Interviewer: The target is a bacterial glyoxalase/bleomycin resistance/dioxygenase family protein, with this sequence: MLHIAYVNVFVRDLDRATVFYRDALGLQPQYASPEHGYASFAAGGVRLGIAVPGPEQSELVGRHTGVGLEVADLEAAYERLSGLGAHFAMPPTRQPWGGFMAMVADPDGNVFYLEQVAVERS

The starting binder is this nanobody: DVQLVESGGGLVQAGGSLRLSCAASGFSIDKHAVYWGRQAPGKGREWVSGINPAYDKAAYASSVKGRFTISRDNAKNTLYLQMNNLKPEDTALYYCAKVRSDSTKVADSFDYDYWGQGTQVTVSS

A model of the two together, with the target as the first chain:
């Protein structure tokens, strides 16, 4: 059986990026290998890795990751992350299909969805 | 052990100024996101101002922007809040805080962070 074990996000500077995932997002560090330009964080049972790419792969930095992170209170998360300096590509916005979402960037422009925990079913 | 000790509070007239200090130990303030929060009587905690090394800029709540200035002295491992043009609504217990990073979920509340004991600021009208 296959399951998602990890997601890697590419960054320019491991130490600066670590501050975002550790301090802004509040995720617990799991592993660090600075000599290999890699660190990882616990994210709801999935390993969220950050990696410095080799020179030929530098274009992997600064992408929309397509990864959605859930929060219980999106407006509170928005205030917290904004207060901690994070840039939002999209502020908390109700989507046409009913989702309440934002888009937040790490220091290198990697973008995540933040989605409020689904409202109770109608 | 993370420790945060606030000082510099007191009683001040409206329009006055105070400078708060937060002596930090157990971590380096130049390597971690740190902030000031406050709690007015009968109210929840409110974020006031923060510094995050990842983004190299200070941020302020709209209620204090232009009046308060956050700064730090890395050699003393100390965070400061310069408060000018104080108003009665600024009356609160002021805390400095270090973000907590021991979760598997994205933090959506300042309540889970490490907070100091606080220093009281009282602004008379």
């Amino acid at each position: 059986m296959l399951h998602i074990a990890y997601v890697n996000v590419f960054v320019r500077d491991l130490d600066r990026a670590t501050v975002f995932y550790r301090d802004a997002l509040g995720l617990q560090p799991q592993y660090a290998s600075p000599e290999h330009g890699y660190a990882s964080f616990a994210a709801g049972g999935v390993r969220l890795g950050i990696a410095v790419p080799g020179p030929e792969q530098s274009e992997l930095v600064g992408r929309h990751t397509g990864v959605g992170l859930e929060v219980a209170d999106l407006e509170a998360a928005y205030e917290r992350l904004s207060g901690l300096g994070a840039h939002f590509a999209m502020p908390p916005t109700r989507q046409p299909w009913g989702g309440f979402m934002a888009m937040v960037a790490d220091p290198d422009g990697n973008v995540f969805y933040l989605e409020q925990v689904a409202v109770e079913r109608s | 052990d993370v420790q945060l000790v606030e000082s510099g509070g007191g009683l001040v007239q409206a329009g006055g100024s105070l400078r708060l200090s937060c002596a930090a130990s157990g971590f380096s303030i130049d390597k971690h996101a740190v902030y000031w929060g406050r709690q007015a009587p009968g109210k929840g905690r409110e974020w006031v101002s923060g510094i995050n090394p990842a983004y190299d800029k200070a941020a302020y709540a709209s209620s204090v922007k232009g009046r308060f200035t956050i700064s730090r002295d890395n050699a003393k491992n100390t965070l400061y809040l310069q408060m000018n043009n104080l108003k009665p609504e600024d009356t609160a217990l002021y805390y400095c805080a270090k973000v907590r990073s021991d979760s598997t979920k994205v933090a959506d509340s300042f309540d889970y962070d490490y907070w100091g004991q606080g220093t009281q600021v009282t602004v008379s009208s």

Designer: All structures and binding changes here are computed predictions rather than measurements.

Interviewer: Numbering sequentially along each chain, the first trial is G50E in the binder's CDR2. What happens?

Designer: The modelled interaction gets weaker. Glycine has no steady contact, while glutamate forms a salt bridge with target R80 and rests against target L84. But the pose shifts: binder Y55 and A59 gain contact with target L84, binder N52 loses it, and binder W47 leaves target G83. Fitting the long side chain probably costs more than the bridge returns, so glycine stays.

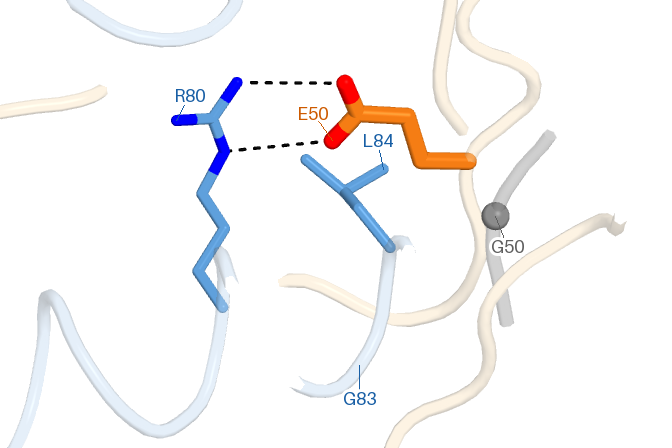
G50E is shown with the old side chain gray, the new one orange, and target R80, G83 and L84 blue. Throughout, dashed lines are the polar contacts of just the one model drawn; the discussion ignores those that don't recur across predictions.

Interviewer: What about K105N, in CDR3?

Designer: The predicted interaction becomes much weaker, and the replacement is dropped. Lysine only grazes target L25, G26 and L27, yet with asparagine the binder cannot be placed reliably. Those light contacts don't explain so large a loss.

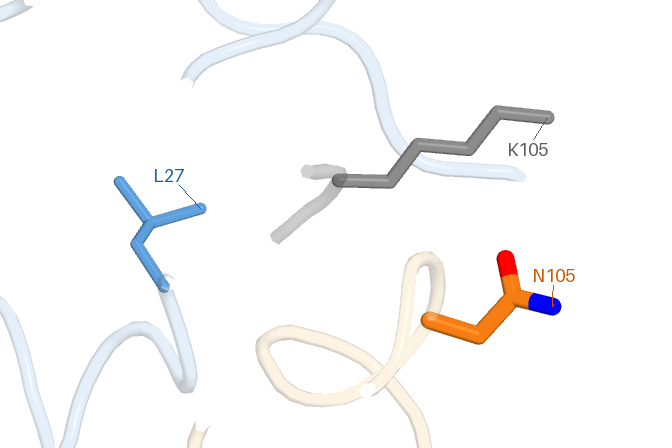
K105N is shown near target L27, with the variant laid onto the earlier design's pose.

Interviewer: And D108H, in the same loop?

Designer: This makes the modelled interaction far weaker. Aspartate hydrogen-bonds to the backbone of target A72 and D73 and sits against A77, whereas histidine leaves no dependable pose. A carboxylate accepts hydrogen bonds well from backbone NH groups, which a mostly neutral ring may not reproduce. Aspartate stays.

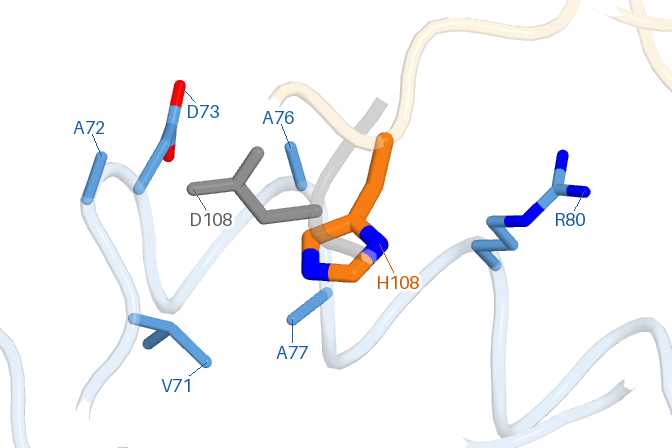
D108H appears beside target V71, A72, D73, A76, A77 and R80.

Interviewer: How does F110G in CDR3 fare?

Designer: The computed interaction is much weaker, so phenylalanine remains. It lies against target R80, and with glycine the binding arrangement becomes uncertain. Aromatic rings pair well with arginine, so losing that surface, and perhaps loosening the loop, could be responsible.

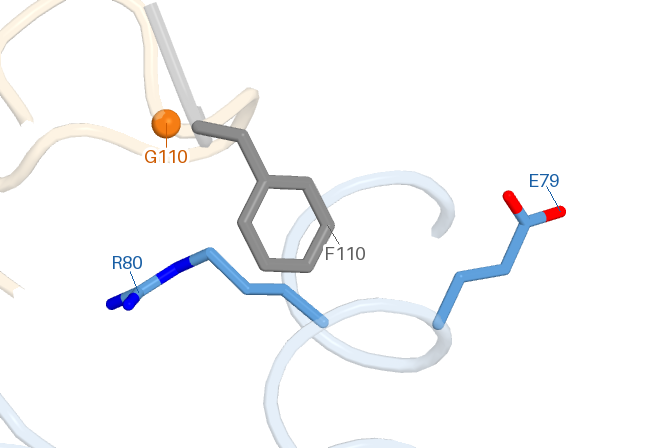
F110G is drawn with target E79 and R80.

Interviewer: Back in CDR2, what does G50S do?

Designer: It strengthens the modelled interaction. Serine adds a hydrogen bond to the backbone of target G83, where glycine offers no steady contact. Taken with the glutamate result, this suggests room for a small polar group but not a long charged one. The best design so far now carries S50.

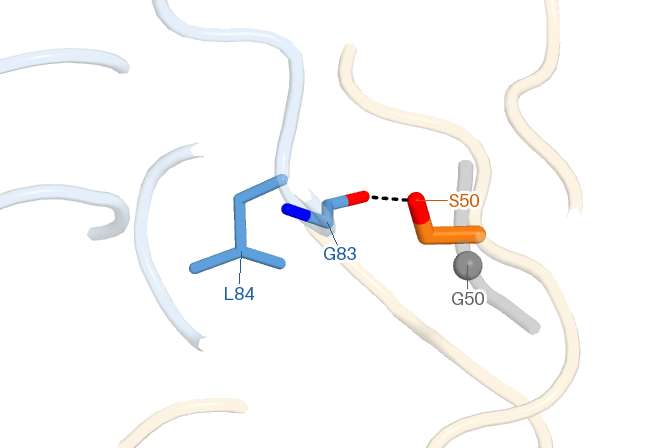
G50S is shown next to target G83 and L84.

Interviewer: On that design, what comes of A107V in CDR3?

Designer: The predicted interaction gets stronger, and valine is carried forward. It keeps alanine's backbone hydrogen bond with target L25 and its contact with R80, while adding contact with target G26 and a hydrogen bond from its own backbone to R80. Binder D108 also gains a backbone hydrogen bond with target A77. The branched side chain may seat the loop more snugly.

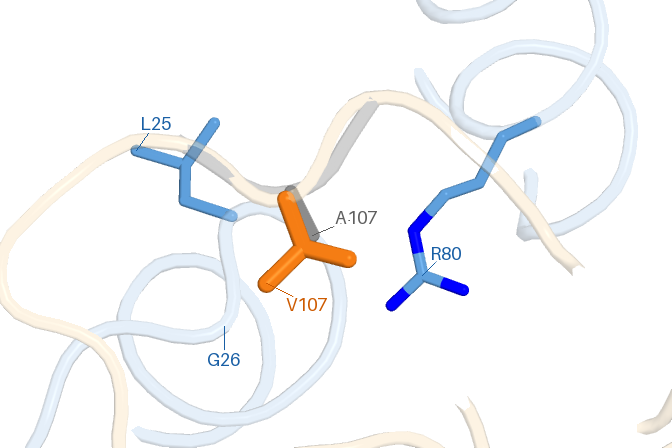
A107V appears among target L25, G26 and R80.

Interviewer: What is the effect of K105G in CDR3?

Designer: The modelled interaction weakens, so lysine is retained. Either residue only brushes the target around L25, but other contacts change. Binder S103 loses its backbone hydrogen bonds with target G26 and Q28, and binder T104 leaves target A42, although CDR2 gains contacts with target F20 and A105. Since asparagine also does poorly, lysine may support the loop's shape.

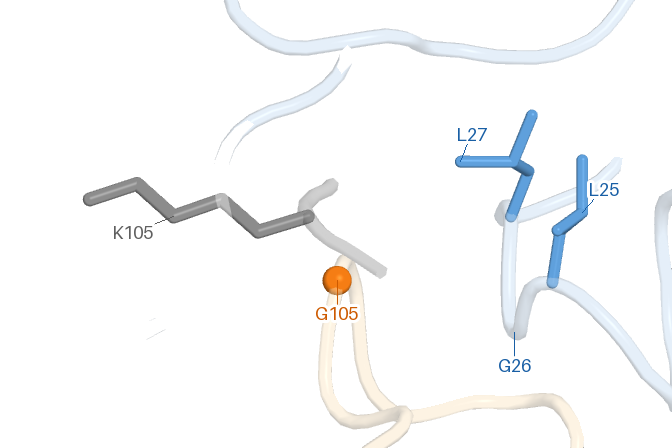
K105G is drawn beside target L25, G26 and L27.

Interviewer: And V99P, near the start of CDR3?

Designer: The computed interaction grows stronger, and proline joins the best design so far. Like valine, it nestles against target D23 and L84. Elsewhere, binder Y35 gains contact with target L84, while binder T104 loses target A42. Proline's ring restricts the backbone and may hold the loop's base in a favorable shape.

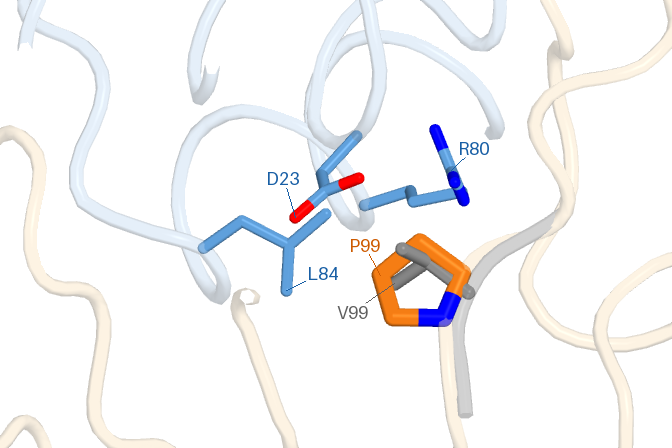
V99P is shown with target D23, R80 and L84.

Interviewer: Toward the other end of CDR3, what about D113W?

Designer: The modelled interaction turns much weaker. Aspartate forms a salt bridge with target R80, and the tryptophan variant has no trustworthy pose. Lost charge, added bulk or both could be the cause. Aspartate is kept.

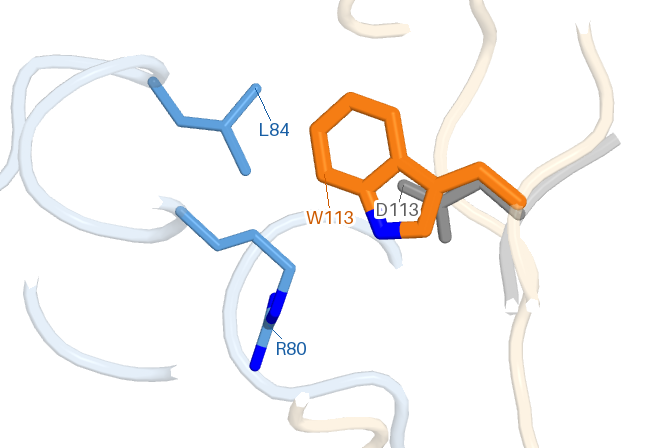
D113W appears near target R80 and L84.

Interviewer: How does P99L in CDR3 compare with the best design so far?

Designer: Its predicted interaction is far weaker, so proline stays. Leucine still touches target D23 and L84 and also reaches R80, but binder Y35 loses target L84. Both proline and valine are more compact, so leucine may crowd this spot despite its added contact.

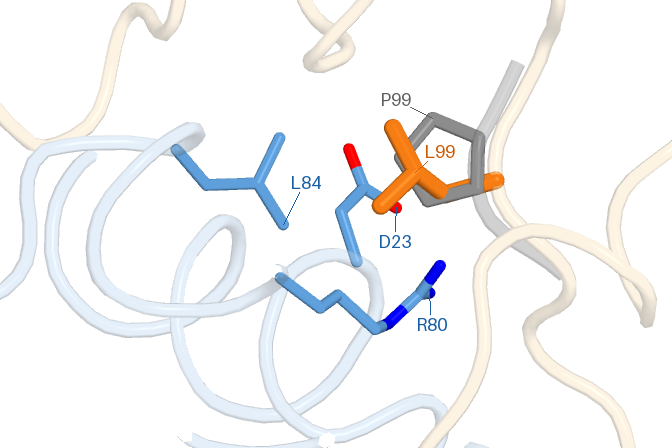
P99L is drawn with target D23, R80 and L84.

Interviewer: What happens with T104Y in CDR3?

Designer: The modelled interaction is about unchanged, and threonine remains. Tyrosine preserves the backbone hydrogen bond with target G44 and adds contact with target A42. This position seems to contribute mainly through its backbone, which either residue supplies.

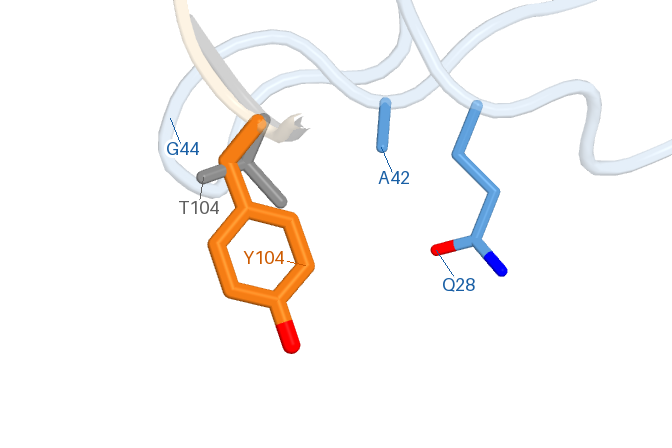
T104Y is shown beside target Q28, A42 and G44.

Interviewer: And H32N, in CDR1?

Designer: The computed interaction holds roughly steady. Histidine both hydrogen-bonds to target R22 and leans against it, while asparagine keeps only the hydrogen bond. That suggests the polar contact is the more useful part. The replacement isn't carried forward.

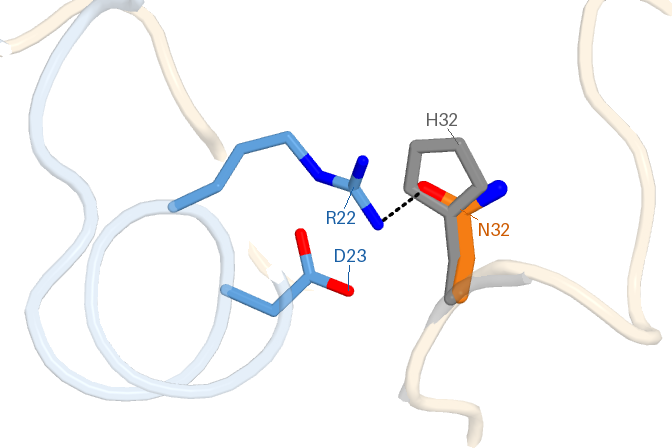
H32N appears with target R22 and D23.

Interviewer: What does D108E do in CDR3?

Designer: It leaves the modelled interaction about the same, so aspartate stays. Glutamate retains the hydrogen bonds to the backbone of target A72, D73 and A77 and the contacts with V71 and A77, and also rests against A72. Either length of acidic side chain appears to serve.

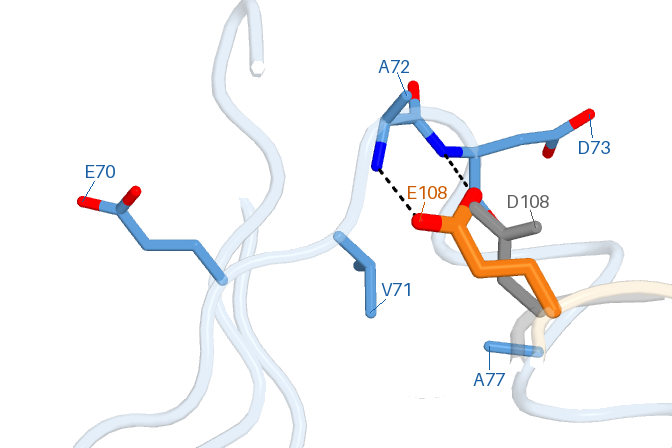
D108E is drawn among target E70, V71, A72, D73 and A77.

Interviewer: How about A33W in CDR1?

Designer: The predicted interaction gets much weaker, and alanine is retained. Tryptophan keeps alanine's contact and backbone hydrogen bond with target D23 and spreads onto target V19, A24 and L84. However, binder P99 loses its contact with L84. The large ring probably disrupts packing that a small residue allows.

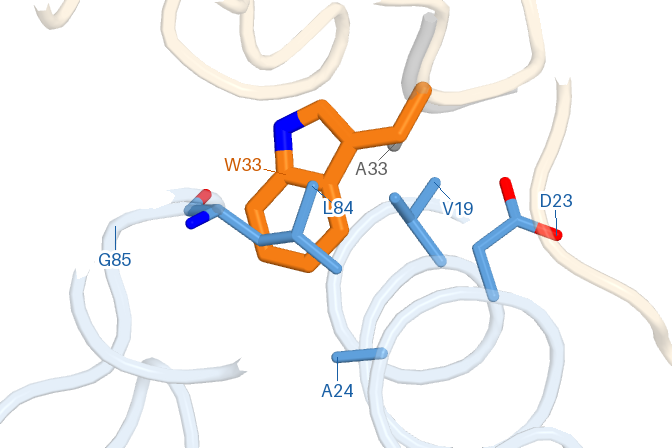
A33W is shown against target V19, D23, A24, L84 and G85.

Interviewer: And D108Y in CDR3?

Designer: The modelled interaction comes out weaker, so aspartate remains. Tyrosine touches target V71, A72, D73 and A77 and keeps the backbone bond with A77, but loses the hydrogen bonds to A72 and D73. Binder D102 takes over from S103 in bonding to target G26 and Q28, binder S101 leaves target R22, and binder D56 gains a salt bridge with target R16. Alongside histidine and glutamate, this points to the carboxylate as the feature that matters.

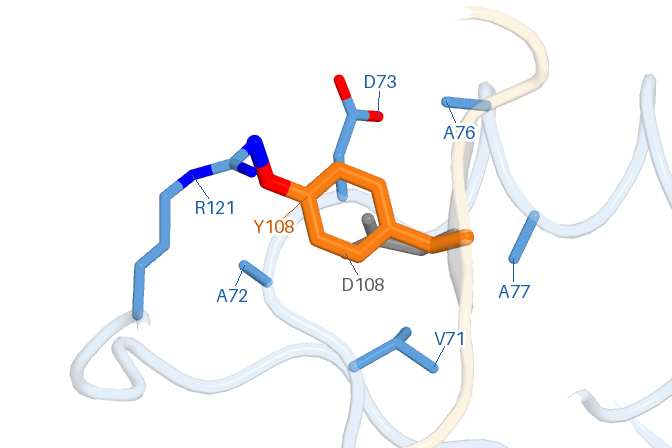
D108Y appears beside target V71, A72, D73, A76, A77 and R121.

Interviewer: Which design is best overall?

Designer: The one combining G50S, V99P and A107V, whose modelled interaction is much stronger than the starting nanobody's and whose interface is confidently predicted. Its sequence is: DVQLVESGGGLVQAGGSLRLSCAASGFSIDKHAVYWGRQAPGKGREWVSSINPAYDKAAYASSVKGRFTISRDNAKNTLYLQMNNLKPEDTALYYCAKPRSDSTKVVDSFDYDYWGQGTQVTVSS

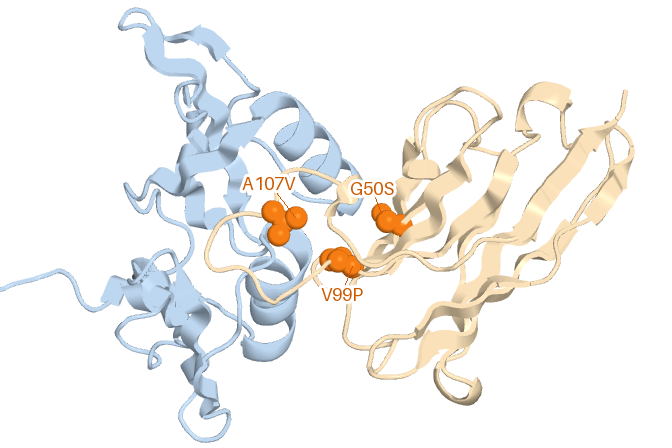
The whole final complex is shown with the target pale blue, the binder pale orange, and side chains that differ from the start as orange spheres.

Interviewer: What does this target want from a binder?

Designer: The predictions favor surrounding target R80 with binder residues of three kinds: a branched hydrophobic V107, an aromatic F110 and an acidic D113. They also favor aspartate or glutamate at binder 108, facing the backbone of target A72 and D73. Around target D23, G83 and L84, compact binder residues do best: A33, S50 and P99.

Binder S103 and T104 attach through backbone hydrogen bonds, and binder 32 can use histidine or asparagine to reach target R22. Binder Y55 and V106 supply further packing, though no trial varies them.

The predictions argue against bulk at binder 33 or 99, glutamate at 50, rings in place of the acids at 108 and 113, and stripping away the ring at 110. They also favor keeping binder K105, however little of the target it touches.